Tuning a minibinder against an AsnC/Lrp ligand binding domain

The starting design is a 78-residue minibinder that lays a strand alongside a strand of its target, a bacterial transcription regulator AsnC/Lrp ligand binding domain-containing protein, and rests its helices on the surrounding surface. All structures and binding effects here come from computation rather than experiment.

Target sequence: MQAYVLINLSTTNVADALKKIRGADGVKYAHLVTGLHDIVAFIEADSLKGLRDVIVNGLLSIPDVSKTITMIVVDGE

Starting binder: SPAAFPGPGARVLPLVDGRVRSADGRPYSPEQMAVIDPIYDEIMTLDAKDPADRKREAKLLRELVRVKQEFDAANAAQ

The two are predicted to dock like this:
Amino acid sequence: MQAYVLINLSTTNVADALKKIRGADGVKYAHLVTGLHDIVAFIEADSLKGLRDVIVNGLLSIPDVSKTITMIVVDGE
Amino acid sequence: SPAAFPGPGARVLPLVDGRVRSADGRPYSPEQMAVIDPIYDEIMTLDAKDPADRKREAKLLRELVRVKQEFDAANAAQ
């Protein structure tokens, strides 16, 4: 199961925060972006529960991360 | 960037800080959460190692996306 995560930071030290985000378990890649958000990350897990664990326990546990908006890819049939 | 996100035909489930919320981050009403919470709670009981539970999760996720789209449309009419 895959998701895109839009991340807002509470710091101007974005390079250090990006390094911590890239190091979190379940994060496949992350990039600095412009606009309303600071970073976009791509995450993977086996389930919705696993994705939630990456978000809550992996990303929001980083002190400089102030908000996440996650877009879980759900295939339509 | 927004242009890098899935196209118009893609289905997504937005979460704000790991919670089901409207696309703008506002909480749903208690009545709307009474529909959302049972679906979300069942998904959280599923075992990712069980193929039947993976299929059940996919169905429940499609249901949750459908319900969320209905509620977001209703809320936007306010």

The binder's Arg11, Leu13, Leu15 and Asp17 pair backbone to backbone with target Val74, Ile72, Thr70 and Thr68, respectively. From the binder's first helix, Phe5 sits against a patch that includes target Tyr4 and Met71. Tyr40, Ile43 and Met44 of its second helix gather around target Leu48, and its third helix reaches target Met1, Ser47 and Val74. Every swap is in the binder, and each variant is built on the best design so far and compared with it.

Asp17Asn is predicted to tighten the binder's hold on the target. This loop residue, just past the binder's strand, lies against target Leu60 and Lys67. Asn keeps those contacts and the hydrogen bonds to the backbone of target Thr68, though the bond to that residue's side chain goes. Elsewhere, binder Arg11 gains a salt bridge to target Asp75. A neutral amide may be easier than a carboxylate to bury beside a leucine. Asn17 is carried forward.

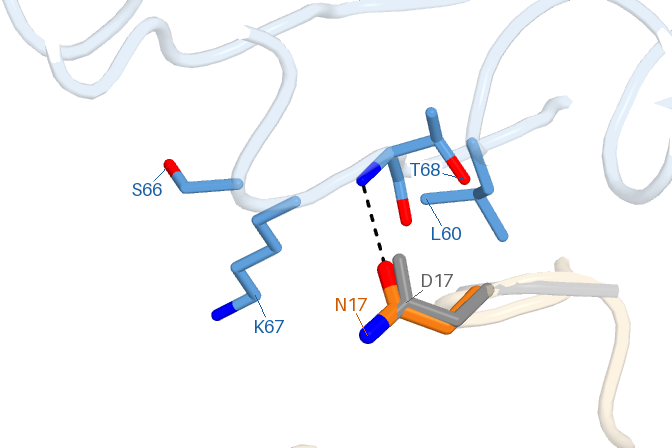
Asp17Asn beside target Leu60, Ser66, Lys67 and Thr68, with the old side chain in gray, the new one in orange and target residues in blue. Throughout, dashed lines are the polar contacts of just the one model drawn; some don't hold up in repeat predictions, and the text doesn't count them.

With Arg11Lys, the binder is likely looser than the best design so far. Arg11, in the loop before the strand, makes backbone hydrogen bonds with target Val74 and Asp75 as well as its salt bridge. With Lys, the binder cannot be placed reliably, so there are no new contacts to compare. Keeping the positive charge is apparently not enough in this setting, and Arg stays.

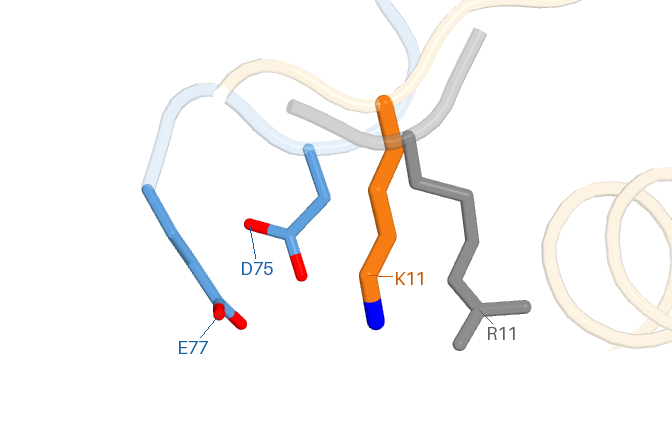
Arg11Lys, shown with target Asp75 and Glu77.

Tyr40Trp is expected to be strongly beneficial for binding. In the best design so far, this second-helix tyrosine touches only target Leu48, whereas Trp lies against both Leu48 and Arg52. The larger indole plausibly covers the leucine and the long arginine side chain together. Binder Met44 loses its own contact with Arg52, and binder Ala4 loses a backbone hydrogen bond to target Tyr4, but these seem affordable. Trp40 is kept.

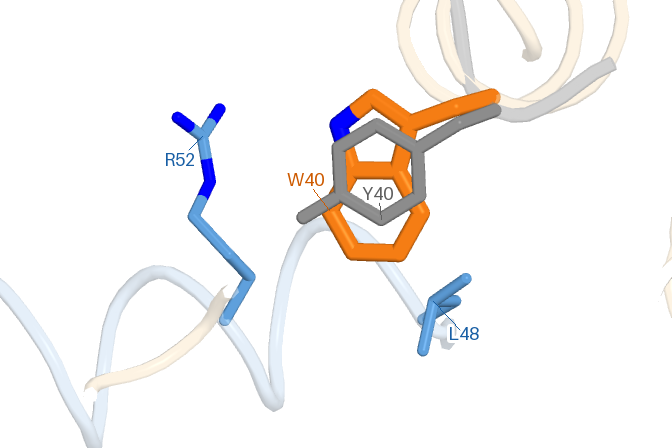
Tyr40Trp next to target Leu48 and Arg52.

Against the best design so far, Pro6Phe is predicted to leave binding about unchanged. Pro6, in the first helix, rests on target Val73. Phe rests on target Met71 instead, which binder Pro2 now also reaches. It looks like an even trade of hydrophobic contacts, and the variant is not adopted.

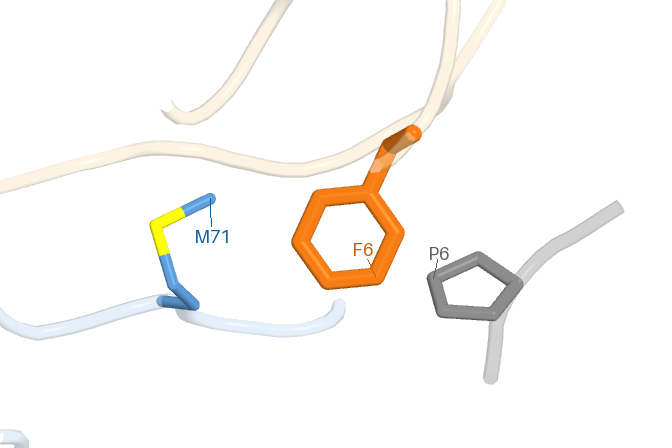
Pro6Phe near target Met71, with the old binder laid onto the new pose.

I'd call Arg11Tyr a loser for predicted binding. Tyr preserves the backbone pairing with target Val74 but gives up both the backbone bond and the packing that Arg has with target Asp75. The ring picks up nothing in exchange, which may account for the drop. Arg11 remains.

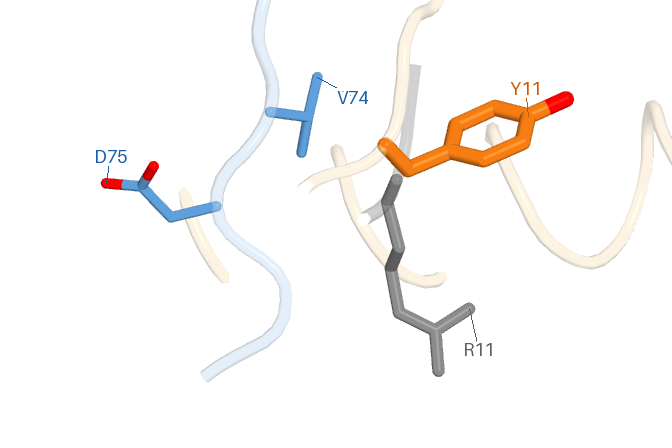
Arg11Tyr alongside target Val74 and Asp75.

Combining Pro2Leu, Ala10Lys, Asn17His and Arg62Gln gives a far lower predicted affinity. Leu2 adds a first-helix contact with target Met71, but Lys10 loses the loop's backbone bond to target Glu77, and Gln62 drops the third helix's faint contact with target Val74 and Asp75. His17 only grazes target Thr68, without Asn's hydrogen bonds or packing, and binder Trp40 comes off target Arg52. I suspect position 17, though simultaneous swaps cannot establish that. None is kept.

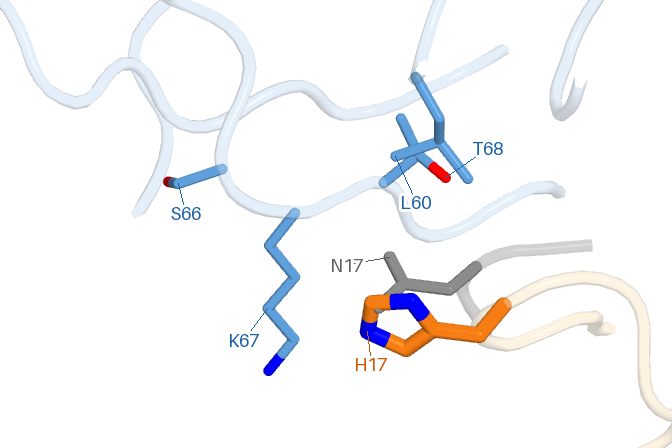
Asn17His with target Leu60, Ser66, Lys67 and Thr68.

Asn17Ser leaves the modelled hold on the target far looser. Ser still hydrogen bonds to the backbone of target Thr68 and touches Leu60, but it no longer reaches Lys67. The shorter side chain probably fills the site less well, although the visible change is modest for so large a loss. Asn17 stays.

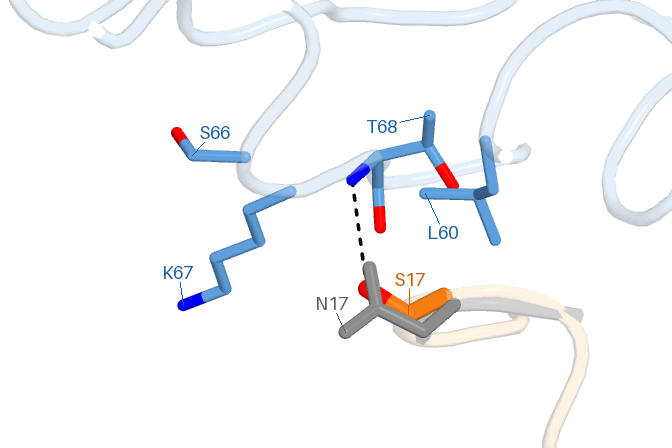
Asn17Ser among target Leu60, Ser66, Lys67 and Thr68.

With Pro6Phe, Arg11Pro, Pro14Asn and Arg19Lys together, binding is likely on par with the best design so far. Phe6 trades target Val73 for Tyr4 and Met71. Pro11 keeps the backbone bond to target Val74 and leans on that residue, but loses Asp75. In the strand, Asn14 only brushes target Thr70 and Met71, where Pro sat against Met71, while loop position 19 stays off the target. Binder Leu13 and Leu15 gain packing along the target strand, and binder Leu61 leaves target Leu48. Gains and losses may cancel, and the set is not adopted.

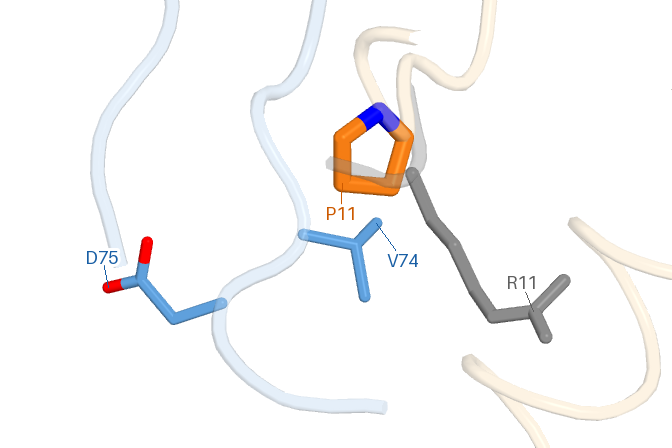
Arg11Pro beside target Val74 and Asp75.

The combination of Ala3Thr, Leu13Ile, Leu15Thr and Ala48Val is predicted to be very detrimental to binding. Beforehand, Ala3 in the first helix touches target Tyr4 and Phe42, the two leucines pair with the target strand, and Ala48 in a loop meets target Asp46. Afterwards there is no trustworthy bound arrangement to inspect. All the new side chains branch close to the backbone and could crowd snug sites, and Thr15 also sacrifices hydrophobic surface, but no single swap can be blamed. The variant is dropped.

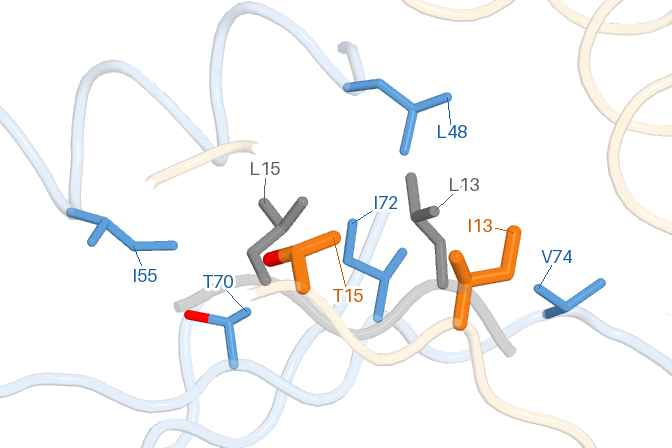
Leu13Ile and Leu15Thr with target Leu48, Ile55, Thr70, Ile72 and Val74.

Val16Ile is predicted to leave an essentially unchanged binder. Either residue at this strand position only skims target Lys67 and Thr68, so the extra carbon seems to find nothing useful to cover. Val16 stays.

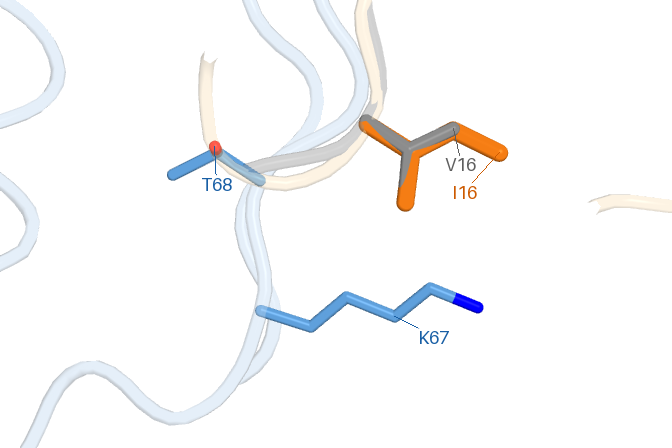
Val16Ile near target Lys67 and Thr68.

I'd call Asn17Tyr a heavy loser for computed binding. Asn fits against target Leu60 and Lys67 while bonding to Thr68, whereas the Tyr variant has no dependable placement on the target. My inference is that a bulky ring cannot reproduce the amide's fit. Since Asp and the smaller Ser also trail Asn, the site appears selective for both shape and chemistry. Asn17 is retained.

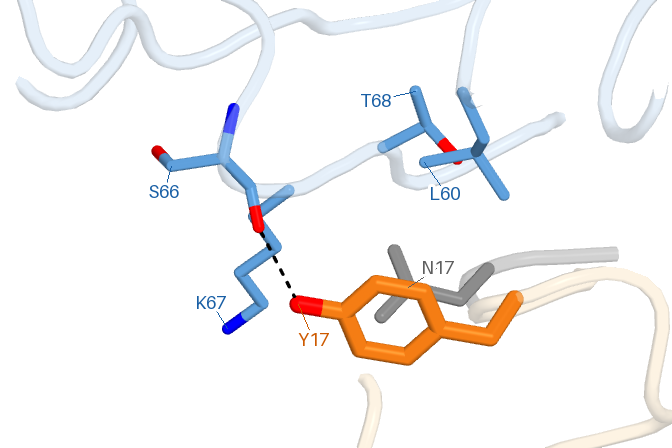
Asn17Tyr, shown with target Leu60, Ser66, Lys67 and Thr68.

Together, Pro6Phe, Arg11Lys, Pro14Leu and Ser22Asp give a higher predicted affinity than the best design so far. Phe6 now spans target Met71 and Val73. Lys11 keeps the backbone bond to target Val74 but lets go of Asp75. Leu14 lightly touches target Ile69, Thr70 and Met71, and loop position 22 makes no lasting contact either way. Binder Leu13, Leu15 and Met44 gain packing on target Ile72, Thr70 and Arg52, respectively, while binder Leu61 leaves target Leu48.

Closer seating of the strand could explain the gain, though similar strand contacts appear in the neutral variant containing Arg11Pro. Pro6Phe alone is neutral and Arg11Lys alone is unfavorable in an earlier design, so a swap's effect may depend on its company. All four are carried forward, with the credit left undivided.

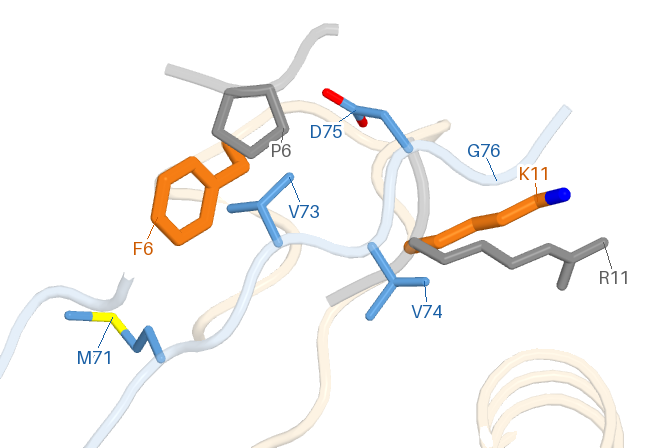
Arg11Lys and Pro6Phe with target Met71, Val73, Val74, Asp75 and Gly76.

Lys11Glu, Leu13Pro, Arg62Lys and Arg66Lys together leave the predicted hold far looser. Glu11 loses the backbone bond to target Val74. Pro13 touches Val74 but gives up Leu's packing on target Leu48 and Ile72, along with its backbone pairing to Ile72. Positions 62 and 66, in the third helix, have no stable contact before or after. Proline lacks the backbone NH used in strand pairing, making it a natural suspect, but Glu near the target's acidic tail could also contribute. The set is discarded.

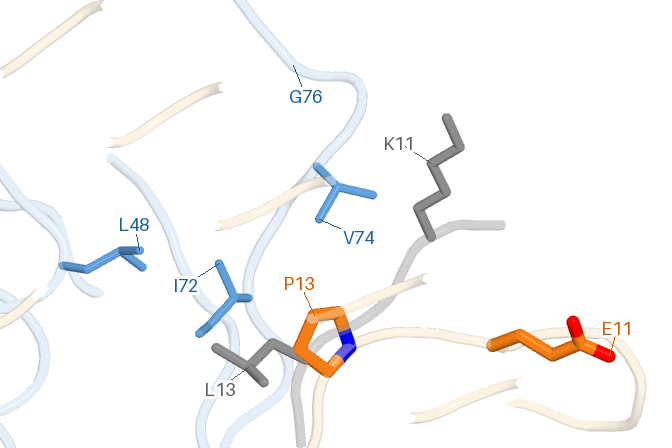
Leu13Pro and Lys11Glu with target Leu48, Ile72, Val74 and Gly76.

With Arg54Lys, the binder is likely on par with the best design so far. This third-helix Arg has no persistent partner on the target, while Lys hydrogen bonds to the backbone of target Asp46. Such a bond may do little more than replace one to water. Arg54 stays.

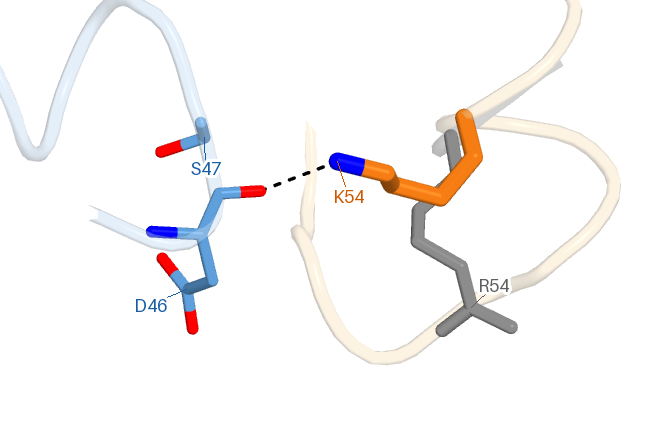
Arg54Lys near target Asp46 and Ser47.

Leu14Val, Leu15His, Ile43Ala and Arg62Gln are, as a group, expected to be very detrimental to binding. Val14 skims the same target residues as Leu, and position 62 remains out of contact. His15 keeps its backbone bond to target Thr70 but loses the packing on Thr70 and Ile72, while Ala43 scarcely reaches target Leu48. Binder Leu13 also comes off Leu48. Despite some new first-helix contacts, thinning this hydrophobic center probably costs too much, though the swaps are not separated. None is kept.

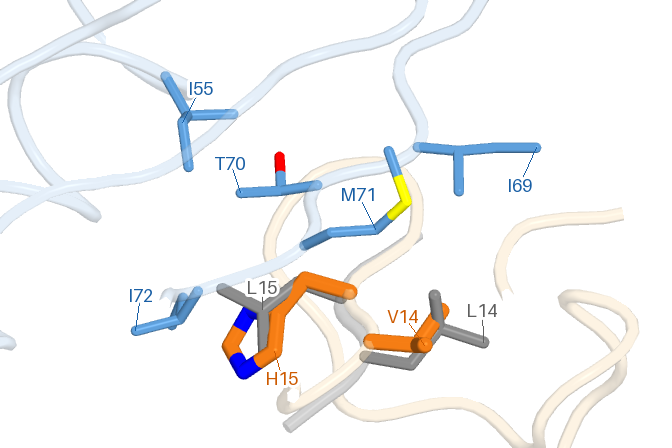
Leu15His and Leu14Val with target Ile55, Ile69, Thr70, Met71 and Ile72.

Leu15Phe is predicted to make a poorer binder. Phe retains Leu's backbone bond to target Thr70 and its packing on Thr70 and Ile72, so the differences lie elsewhere. Binder Leu13 shifts its packing from target Leu48 and Ile72 to Val74, and binder Trp40 loses Leu48, although the first helix gains contacts. The larger ring seems to displace its neighbors. Leu15 stays.

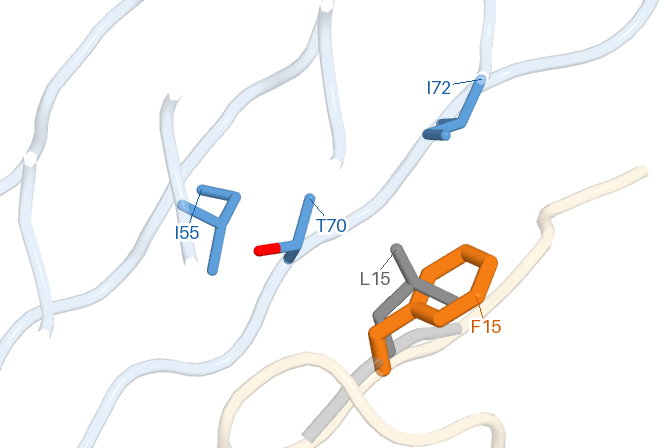
Leu15Phe beside target Ile55, Thr70 and Ile72.

I'd call Lys68Val a winner for predicted binding. Neither residue at this third-helix position has a steady contact with the target. Elsewhere, binder Phe5, Phe6 and Leu14 gain packing on target Met71, Tyr4 and Ile69, while binder Leu13, Asn17 and Met44 lose it on target Leu48, Lys67 and Arg52, respectively. The contacts do not really explain the improvement, which may be indirect. Val68 is kept.

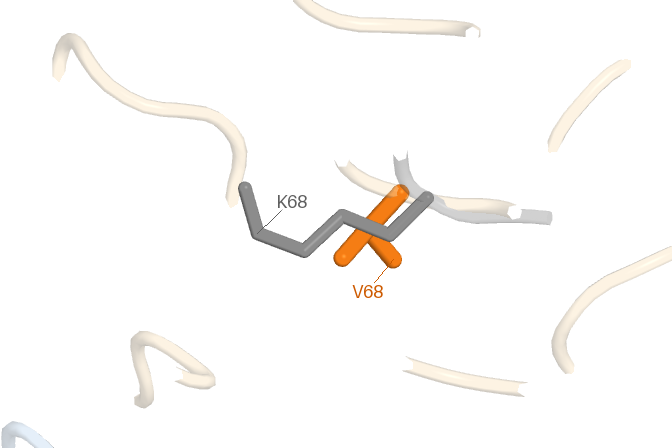
Lys68Val, with no target residue close enough to be drawn.

That makes the overall best design the one carrying Pro6Phe, Arg11Lys, Pro14Leu, Asp17Asn, Ser22Asp, Tyr40Trp and Lys68Val. It is predicted to bind far better than the start, and its interface is modelled with confidence.

Final binder: SPAAFFGPGAKVLLLVNGRVRDADGRPYSPEQMAVIDPIWDEIMTLDAKDPADRKREAKLLRELVRVVQEFDAANAAQ

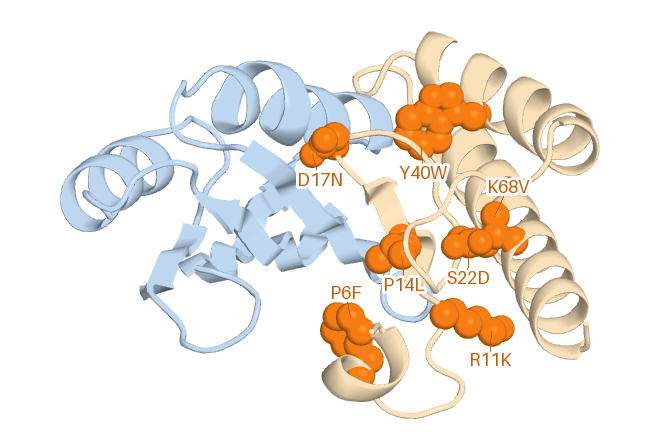
The whole final complex, with the target in pale blue, the binder in pale orange and side chains that differ from the start as orange spheres.

For this target, the predictions favor a binder whose backbone at positions 11, 13, 15 and 17 pairs with target Val74, Ile72, Thr70 and Thr68. They favor leucines at 13 and 15 to cover target Ile72, and a compact, neutral Asn at 17 over Asp, Ser or Tyr. On the binder's second helix, Trp40 across target Leu48 and Arg52 gives the largest gain from a single swap, with hydrophobic Ile43 and Met44 alongside. Binder Phe5 and Phe6 cover target Tyr4 and Met71, though Phe6 brings no gain alone. The side chain at 11 depends on context, with Arg preferred to Lys or Tyr in single swaps, and Val is favored over Lys at 68 without touching the target.

The predictions argue against replacing Asn17 or enlarging Leu15 to Phe. Less certainly, because those swaps come in groups, they also argue against proline at 13, polar residues at 15 and a trimmed side chain at 43. What they favor overall is an intact strand pairing with closely fitted hydrophobic side chains around target Leu48 and Ile72.